Engineer: The target is an actinomycete thioesterase. Our antibody Fv covers one face of a helix, neighbouring strands and the loops beside them.

Target: MRHIYHCPLRWSDMDAYGHVNNAIFLRYLEEARIDFFSLRGKESKQGSVVARHEIDYRRQLAHRPTPVTIELWVTEVKAASFTVSYEVKDADVIYVQASTVVVLFDFETQRPRRVTAEEREFLLKYRDDAAEEAVAA

Starting Fv: VH: EVQLVQSGAEVKKPGASVKVSCKASGYTFTGYPMHWVRQAPGQGLEWIGGIFPKSGTTIYRRKFQGRVTMTADTSTSTVYMELSSLRSEDTAVYYCARQDYPSLDYWGQGTLVTVSS VL: DVQVTQSPSSLSASVGDRVTITCRSSQSIDDVAGIAQLSWYLHKPGKAPQLLIYEGSNRASGVPDRFSGSGSGTDFTLTISSLQPEDFATYYCMQSDNFTFTFGQGTKVEIK

In silico complex, binder last:
Amino acid sequence: MRHIYHCPLRWSDMDAYGHVNNAIFLRYLEEARIDFFSLRGKESKQGSVVARHEIDYRRQLAHRPTPVTIELWVTEVKAASFTVSYEVKDADVIYVQASTVVVLFDFETQRPRRVTAEEREFLLKYRDDAAEEAVAA
Amino acid sequence: EVQLVQSGAEVKKPGASVKVSCKASGYTFTGYPMHWVRQAPGQGLEWIGGIFPKSGTTIYRRKFQGRVTMTADTSTSTVYMELSSLRSEDTAVYYCARQDYPSLDYWGQGTLVTVSS
Amino acid sequence: DVQVTQSPSSLSASVGDRVTITCRSSQSIDDVAGIAQLSWYLHKPGKAPQLLIYEGSNRASGVPDRFSGSGSGTDFTLTISSLQPEDFATYYCMQSDNFTFTFGQGTKVEIK
Repeated sequence: MRHIYHCPLRWSDMDAYGHVNNAIFLRYLEEARIDFFSLRGKESKQGSVVARHEIDYRRQLAHRPTPVTIELWVTEVKAASFTVSYEVKDADVIYVQASTVVVLFDFETQRPRRVTAEEREFLLKYRDDAAEEAVAA
Repeated sequence: EVQLVQSGAEVKKPGASVKVSCKASGYTFTGYPMHWVRQAPGQGLEWIGGIFPKSGTTIYRRKFQGRVTMTADTSTSTVYMELSSLRSEDTAVYYCARQDYPSLDYWGQGTLVTVSS
Repeated sequence: DVQVTQSPSSLSASVGDRVTITCRSSQSIDDVAGIAQLSWYLHKPGKAPQLLIYEGSNRASGVPDRFSGSGSGTDFTLTISSLQPEDFATYYCMQSDNFTFTFGQGTKVEIK
């Protein structure tokens, strides 16, 4: 399934022409990730670092008082990393398409750590096609 | 120390179902996903699907969607795989294997399932 | 889906020979931390498959050091430096990606 975050548009996020500054979209994506990770609740908060972003700017997003929708889903899970993908959008308009590679990290050892079985199970729920299949579980 | 012990060989007719068990010991059962892999005569290894034992969450290879069901019983540390609507091409040795991602580090002894009329 | 292809499909060799088996994936299967999502297995008829190499190059516990794995990205190699009588078997590579596994078609190593 896709996770949905309703992202507020702050007036201070705008450029001189009243559109969201391109660099500010990274902050919106971060807000969406923070909201996504909060779905695990109090189970575990593990260290992670961002290794890579890819961002395609499709249309300019003008300031308005209502939030924009950010859909977030998981596209890859590997041994020590996973990839999330995003659409920043309104009903039929896509402003940004993006992806982020996240590396699980142990700050005490200063090394990447493996994705746990519990983390892997959580990420499985948020594959784009997982909610459509008649999966026994 | 880690052991995966499977149920015995089965002979089935086409259209029937089979349920194979895999009992785990020597580790924390709920900490590792369990997978099922088969080998038909003269063929290579084929992944069927896997289960997260704690929640019962499953993922199946698309080829087996709708015919396979995997379950786990945490009280007995046992995983089950049920394959329905059996055909002659389902004749194979079926293995359970523990995942220590990204690999399958411990395997059961295998269960021969023969589908014949 | 990620596909993996082994080469050769079979080979004949003598005890003491160096044997090389390759596995190629249709896409890169490394993670950004440099961990290859590829493992190698040995399989003999009537026995369970045995993990030999995990994460592209790491020997599993109890595996003799004549077995080595190398490679990254799309191209991976299993090498047996000096073939022993117990090494005549079928070898499989397996990729793991996005909660799924795909085995290569296998390489049968036969006595010459």

Analyst: Every structure and binding effect here is predicted, not measured. Numbering is sequential along each chain. Binder residues are marked heavy or light, and the rest are the target's.

Engineer: Would light Phe99Arg be preferred over the starting design?

Analyst: No, the start is predicted to bind better. Light Phe99, in CDR-L3, nestles among target Val77, Arg120, Leu123, Leu124 and Arg127. Arginine yields no reliable pose, perhaps because a greasy patch flanked by arginines disfavors another positive charge.

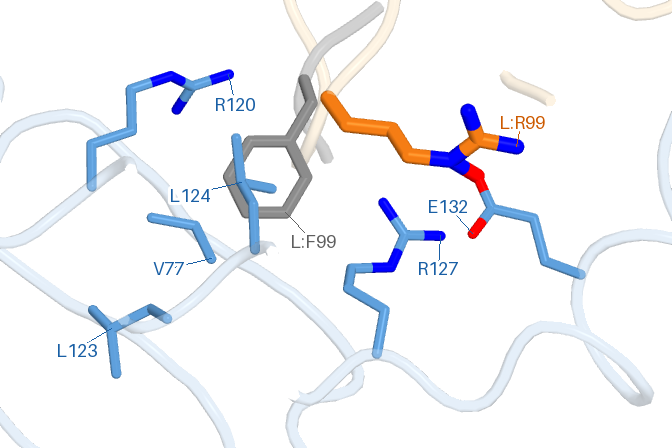
Light Phe99Arg, with the old side chain gray, the new one orange, and target residues including Val77, Arg120 and Leu124 blue. Each close-up shows one of several predicted models, with close polar atoms joined by dashes; the text goes by what most predictions agree on, which may be fewer bonds.

Engineer: Predict the consequence of heavy Pro33Tyr.

Analyst: Weaker engagement is expected, so the start stays. This CDR-H1 proline rests against target Ala117. The tyrosine variant cannot be placed confidently, leaving the cause unclear.

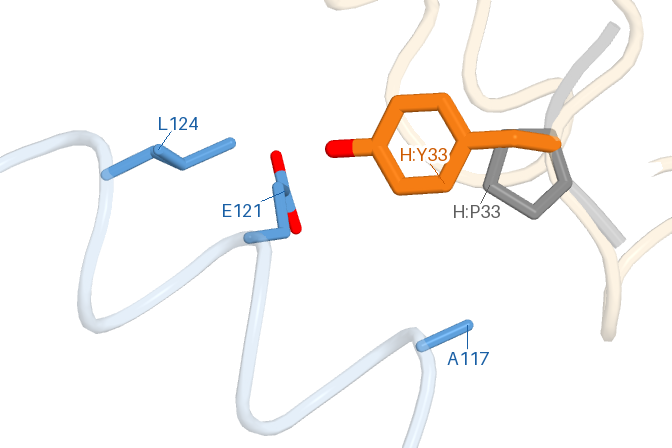
Heavy Pro33Tyr with target Ala117, Glu121 and Leu124.

Engineer: What would you anticipate from heavy Pro102Thr?

Analyst: A predicted improvement, making this the best design so far. The CDR-H3 proline has no lasting contact, whereas threonine meets target Ala79. Heavy Phe52 and heavy Thr57 reach Leu124, the latter leaving Glu121, and heavy Tyr101 trades Lys78 for Arg114. Removing a rigid proline may let the loop settle differently.

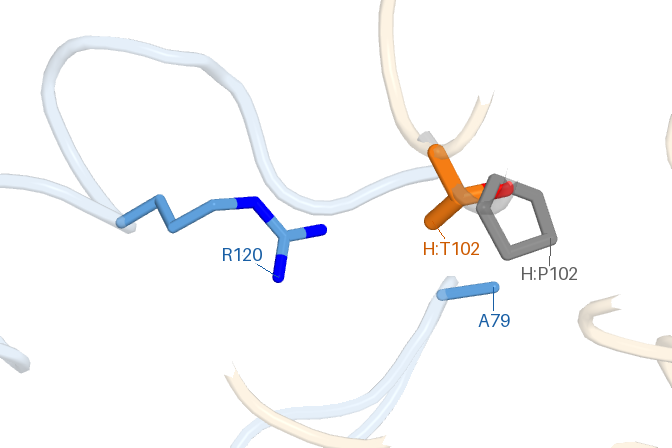
Heavy Pro102Thr with target Ala79 and Arg120.

Engineer: Is heavy Ser55Tyr harmful or helpful?

Analyst: Roughly neutral in the prediction, so serine stays. In CDR-H2, it hydrogen-bonds to target Glu121. Tyrosine leans on that glutamate instead, while heavy Thr57 picks up the hydrogen bonding and light Asp97 loses its salt bridge to Lys78. These changes may cancel.

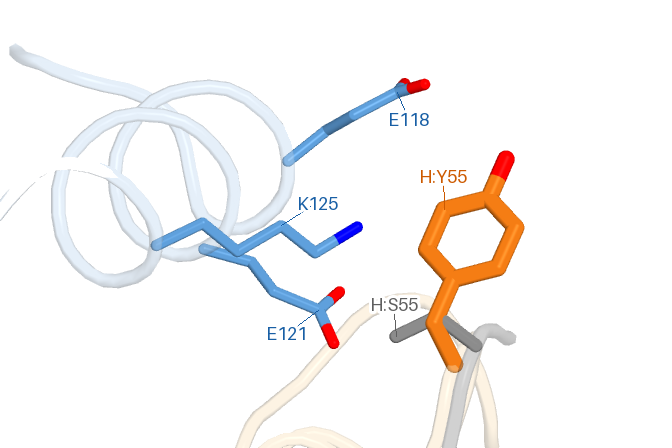
Heavy Ser55Tyr with target Glu118, Glu121 and Lys125.

Engineer: How does heavy Gln99Asp compare with the best design so far?

Analyst: Its predicted affinity falls far short. This CDR-H3 glutamine only grazes target Arg120, and aspartate gives no dependable pose. So faint a contact does not explain the loss; glutamine might instead support the loop's shape.

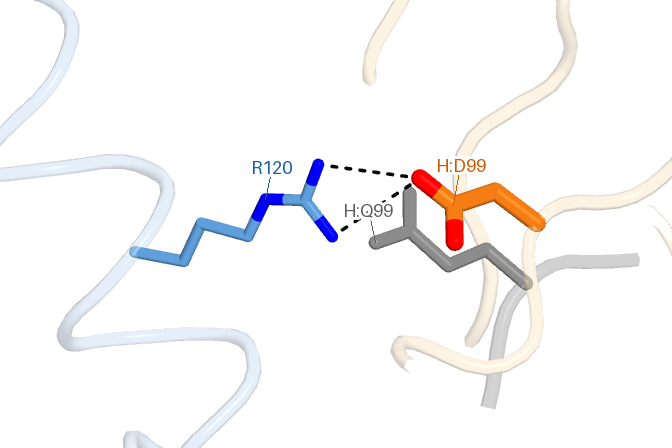
Heavy Gln99Asp with target Arg120.

Engineer: Would light Asn98Val be preferred?

Analyst: No, it is predicted to bind far worse. The CDR-L3 asparagine lies against target Glu76 and bonds to Val77's backbone through both its own backbone and its side chain. Valine keeps the packing and the backbone pairing, but its side chain cannot hydrogen-bond, a likely cause of the drop. Among other shifts, light Phe99 loses Val77 and light Asp97 loses its salt bridge.

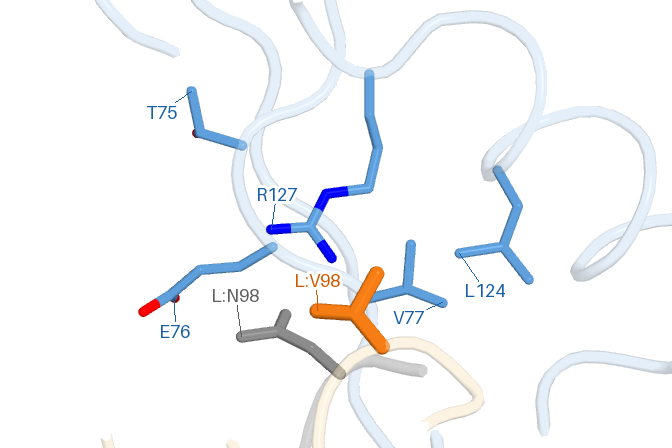
Light Asn98Val with target Thr75, Glu76 and Val77.

Engineer: Predict the consequence of light Val32Tyr.

Analyst: No real change in engagement is expected, so valine stays. It touches target Ala51 and Val101 from CDR-L1. Tyrosine keeps both, reaches Arg52 and Val103, and adds a backbone hydrogen bond to Ser81, while light Asp1 loses Ala136. The wider contact brings no evident benefit.

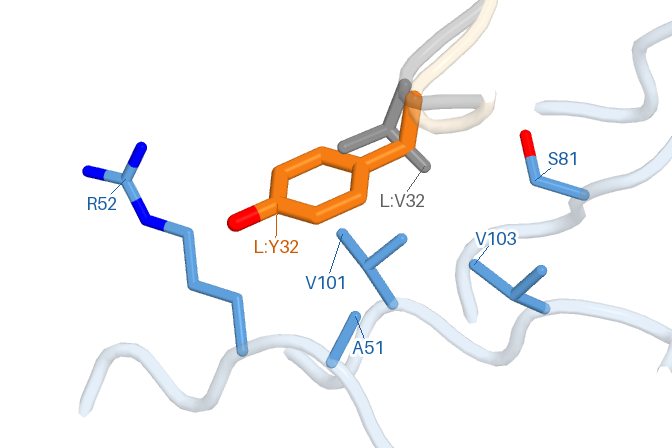
Light Val32Tyr with target Ala51, Arg52, Ser81, Val101 and Val103.

Engineer: What would you anticipate from heavy Thr57Arg + light Glu55Ile?

Analyst: A large predicted decline, so neither is kept. The CDR-H2 arginine exchanges threonine's contact with target Leu124 for Lys125 and a salt bridge to Glu132. In CDR-L2, isoleucine forfeits glutamate's salt bridge to Arg114 and finds no steady partner. Light Ile35 also leaves Arg114. Abandoning that residue may be the cost, but this step cannot separate the mutations.

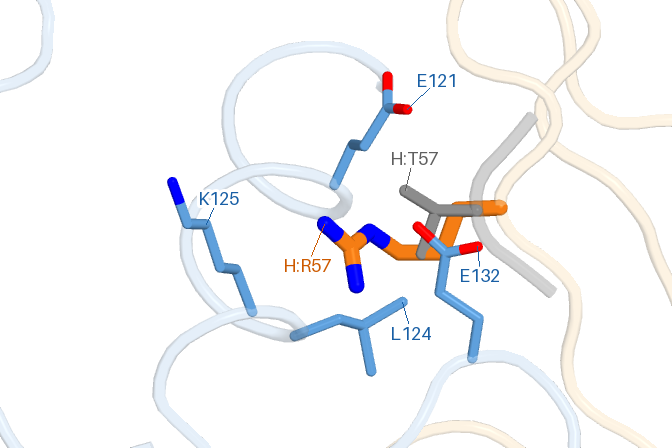
Heavy Thr57Arg with target Leu124, Lys125 and Glu132.

Engineer: Is heavy Pro33Trp harmful or helpful?

Analyst: Helpful, by prediction, and it joins heavy Pro102Thr in the best design so far. Proline touches only target Ala117. Tryptophan spans Ala117, Glu121 and Leu124 along the helix and hydrogen-bonds to Ala117's backbone. Heavy Phe52 shifts toward Ala117 and Glu118, and heavy Thr57 regains its bond to Glu121. Since tyrosine fares worse here, the indole's shape and NH donor probably matter more than bulk alone.

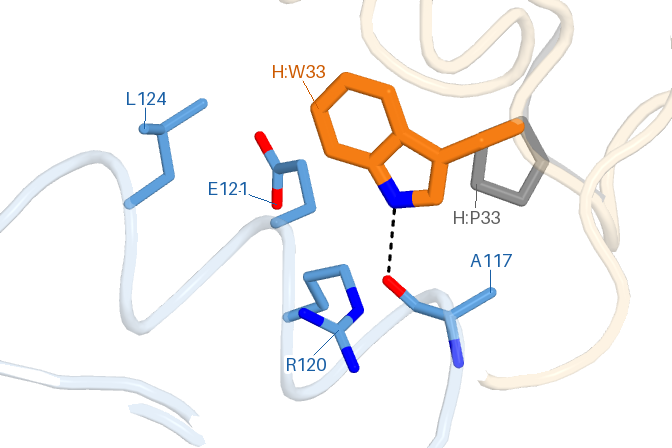
Heavy Pro33Trp with target Ala117, Glu121 and Leu124.

Engineer: How does light Gln37Tyr compare with that design?

Analyst: It falls far short in computed affinity. The CDR-L1 glutamine fits against target Lys78 and Ala79, hydrogen-bonding to the latter's backbone. Tyrosine produces no trustworthy pose; its rigid ring may crowd this loop.

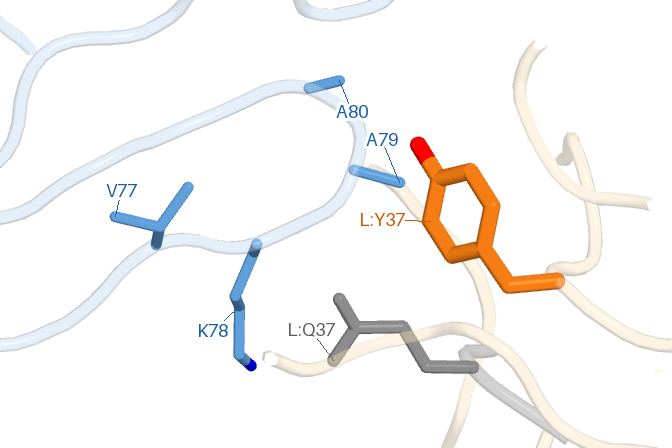
Light Gln37Tyr with target Lys78, Ala79 and Ala80.

Engineer: Would heavy Ser55His + light Phe99Tyr be preferred?

Analyst: No, predicted binding is about equal, so neither is kept. Histidine preserves serine's hydrogen bond to target Glu121 and adds packing there. Tyrosine holds Val77, Arg120 and Leu124 and bonds to Arg120's backbone, but lets go of Leu123 and Arg127. Both seem to do much the same job as the residues they replace.

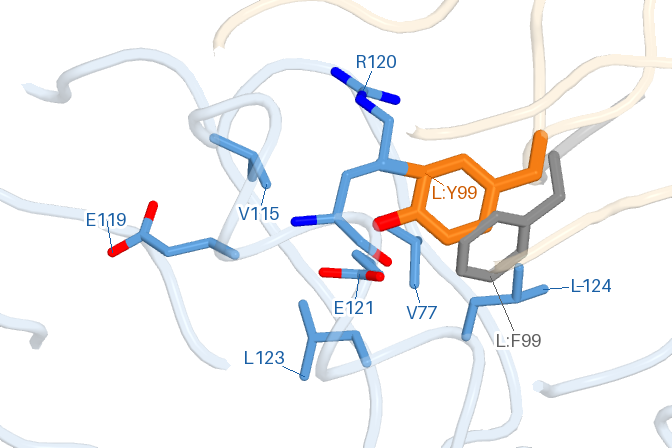
Light Phe99Tyr with target Val77, Arg120, Leu123 and Leu124.

Engineer: Predict the consequence of heavy Ser55Tyr now that heavy Trp33 is present.

Analyst: Again, essentially no change is expected. Tyrosine replaces serine's hydrogen bond to target Glu121 with one to Glu118 and lies across both glutamates. The position appears tolerant, and serine stays.

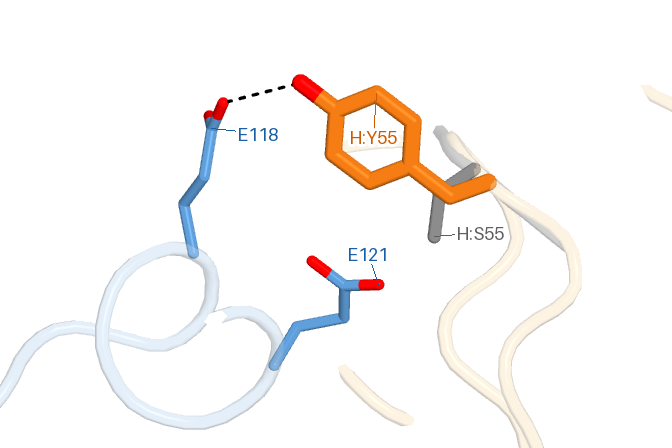
Heavy Ser55Tyr with target Glu118 and Glu121.

Engineer: What would you anticipate from light Phe99Tyr alone?

Analyst: Essentially unchanged predicted binding, so phenylalanine remains. Tyrosine keeps the same partners and adds hydrogen bonds to the backbones of target Leu123 and Leu124. The ring probably does the work, with the new bonds perhaps only repaying the cost of stripping water from the hydroxyl.

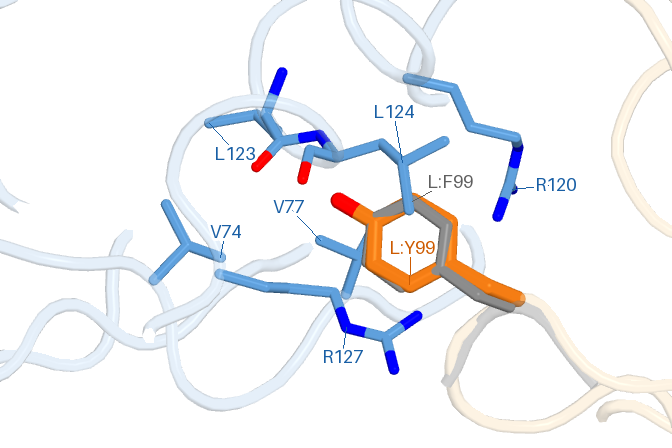
Light Phe99Tyr with target Val77, Leu123, Leu124 and Arg127.

Engineer: Is light Ile29Leu + light Gln37Ser harmful or helpful?

Analyst: Helpful in the prediction, and both are carried forward. Light Ile29 has no steady contact, and leucine just brushes target Lys78. Serine gives up glutamine's hydrogen bond and only skims Lys78 and Ala79. Elsewhere, heavy Trp47 and heavy Ile59 gain Ala134, and heavy Thr58 pairs backbones with Ala137. A smaller side chain might let the Fv reseat, but the local contacts do not explain the gain, and neither mutation can be credited alone.

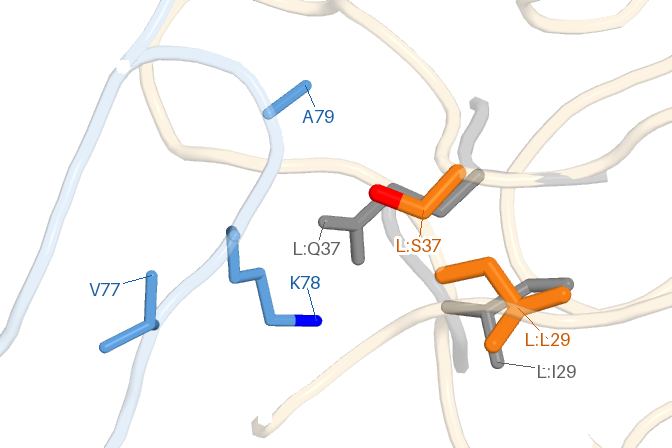
Light Ile29Leu + light Gln37Ser with target Val77, Lys78 and Ala79.

Engineer: How does heavy Phe52Tyr + light Ser28Asp compare with the best design so far?

Analyst: It matches closely in modelled affinity and is not adopted. Either CDR-H2 ring covers target Ala117, Glu118 and Glu121. Light residue 28, in CDR-L1, bonds to Lys78 through its backbone in both cases, which may be why the side-chain swap is tolerated.

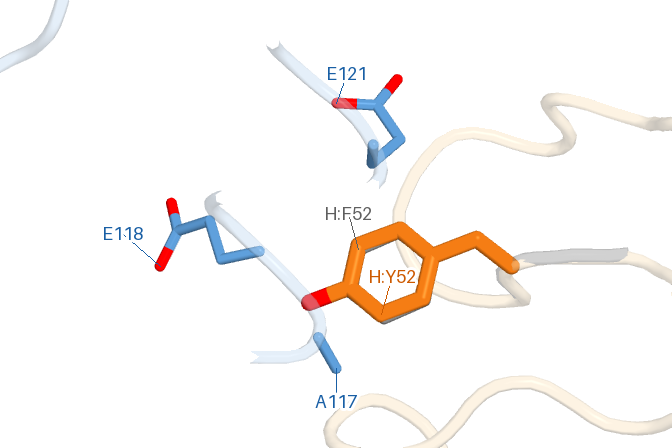
Heavy Phe52Tyr with target Ala117, Glu118 and Glu121.

Engineer: Which design is best overall?

Analyst: The one with heavy Pro33Trp + heavy Pro102Thr + light Ile29Leu + light Gln37Ser. It is predicted to bind far better than the start, with a confidently modelled interface.

Final Fv: VH: EVQLVQSGAEVKKPGASVKVSCKASGYTFTGYWMHWVRQAPGQGLEWIGGIFPKSGTTIYRRKFQGRVTMTADTSTSTVYMELSSLRSEDTAVYYCARQDYTSLDYWGQGTLVTVSS VL: DVQVTQSPSSLSASVGDRVTITCRSSQSLDDVAGIASLSWYLHKPGKAPQLLIYEGSNRASGVPDRFSGSGSGTDFTLTISSLQPEDFATYYCMQSDNFTFTFGQGTKVEIK

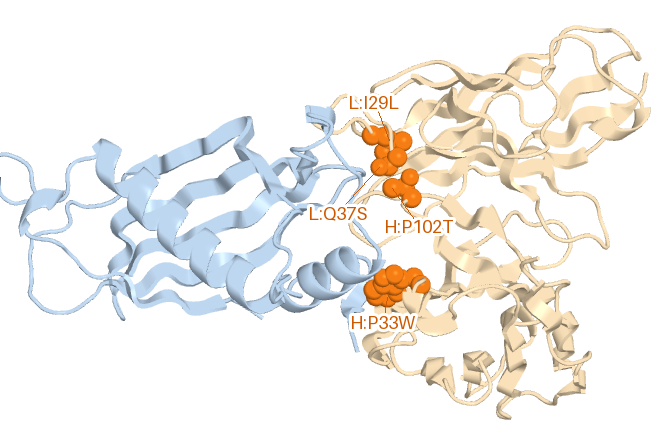
The final complex, with the target pale blue, the binder pale orange, and side chains that differ from the start as orange spheres.

Engineer: What does this target want from a binder?

Analyst: Along the helix, the predictions favor aromatics: tryptophan at heavy 33, and phenylalanine or tyrosine at heavy 52 and light 99. Around target Val77 to Ala79, they favor compact polar residues: light Asn98 bonding to the backbone, heavy Thr102, and light Ser37 together with light Leu29. Salt bridges from light Glu55 to Arg114, heavy Lys54 to Glu118 and light Asp97 to Lys78 are retained, though no step isolates their value.

The predictions disfavor arginine at light 99, valine at light 98, aspartate at heavy 99, tyrosine at heavy 33 or light 37, and heavy Thr57Arg + light Glu55Ile. Rings at heavy 55 or light 32 add contact without improving predicted binding.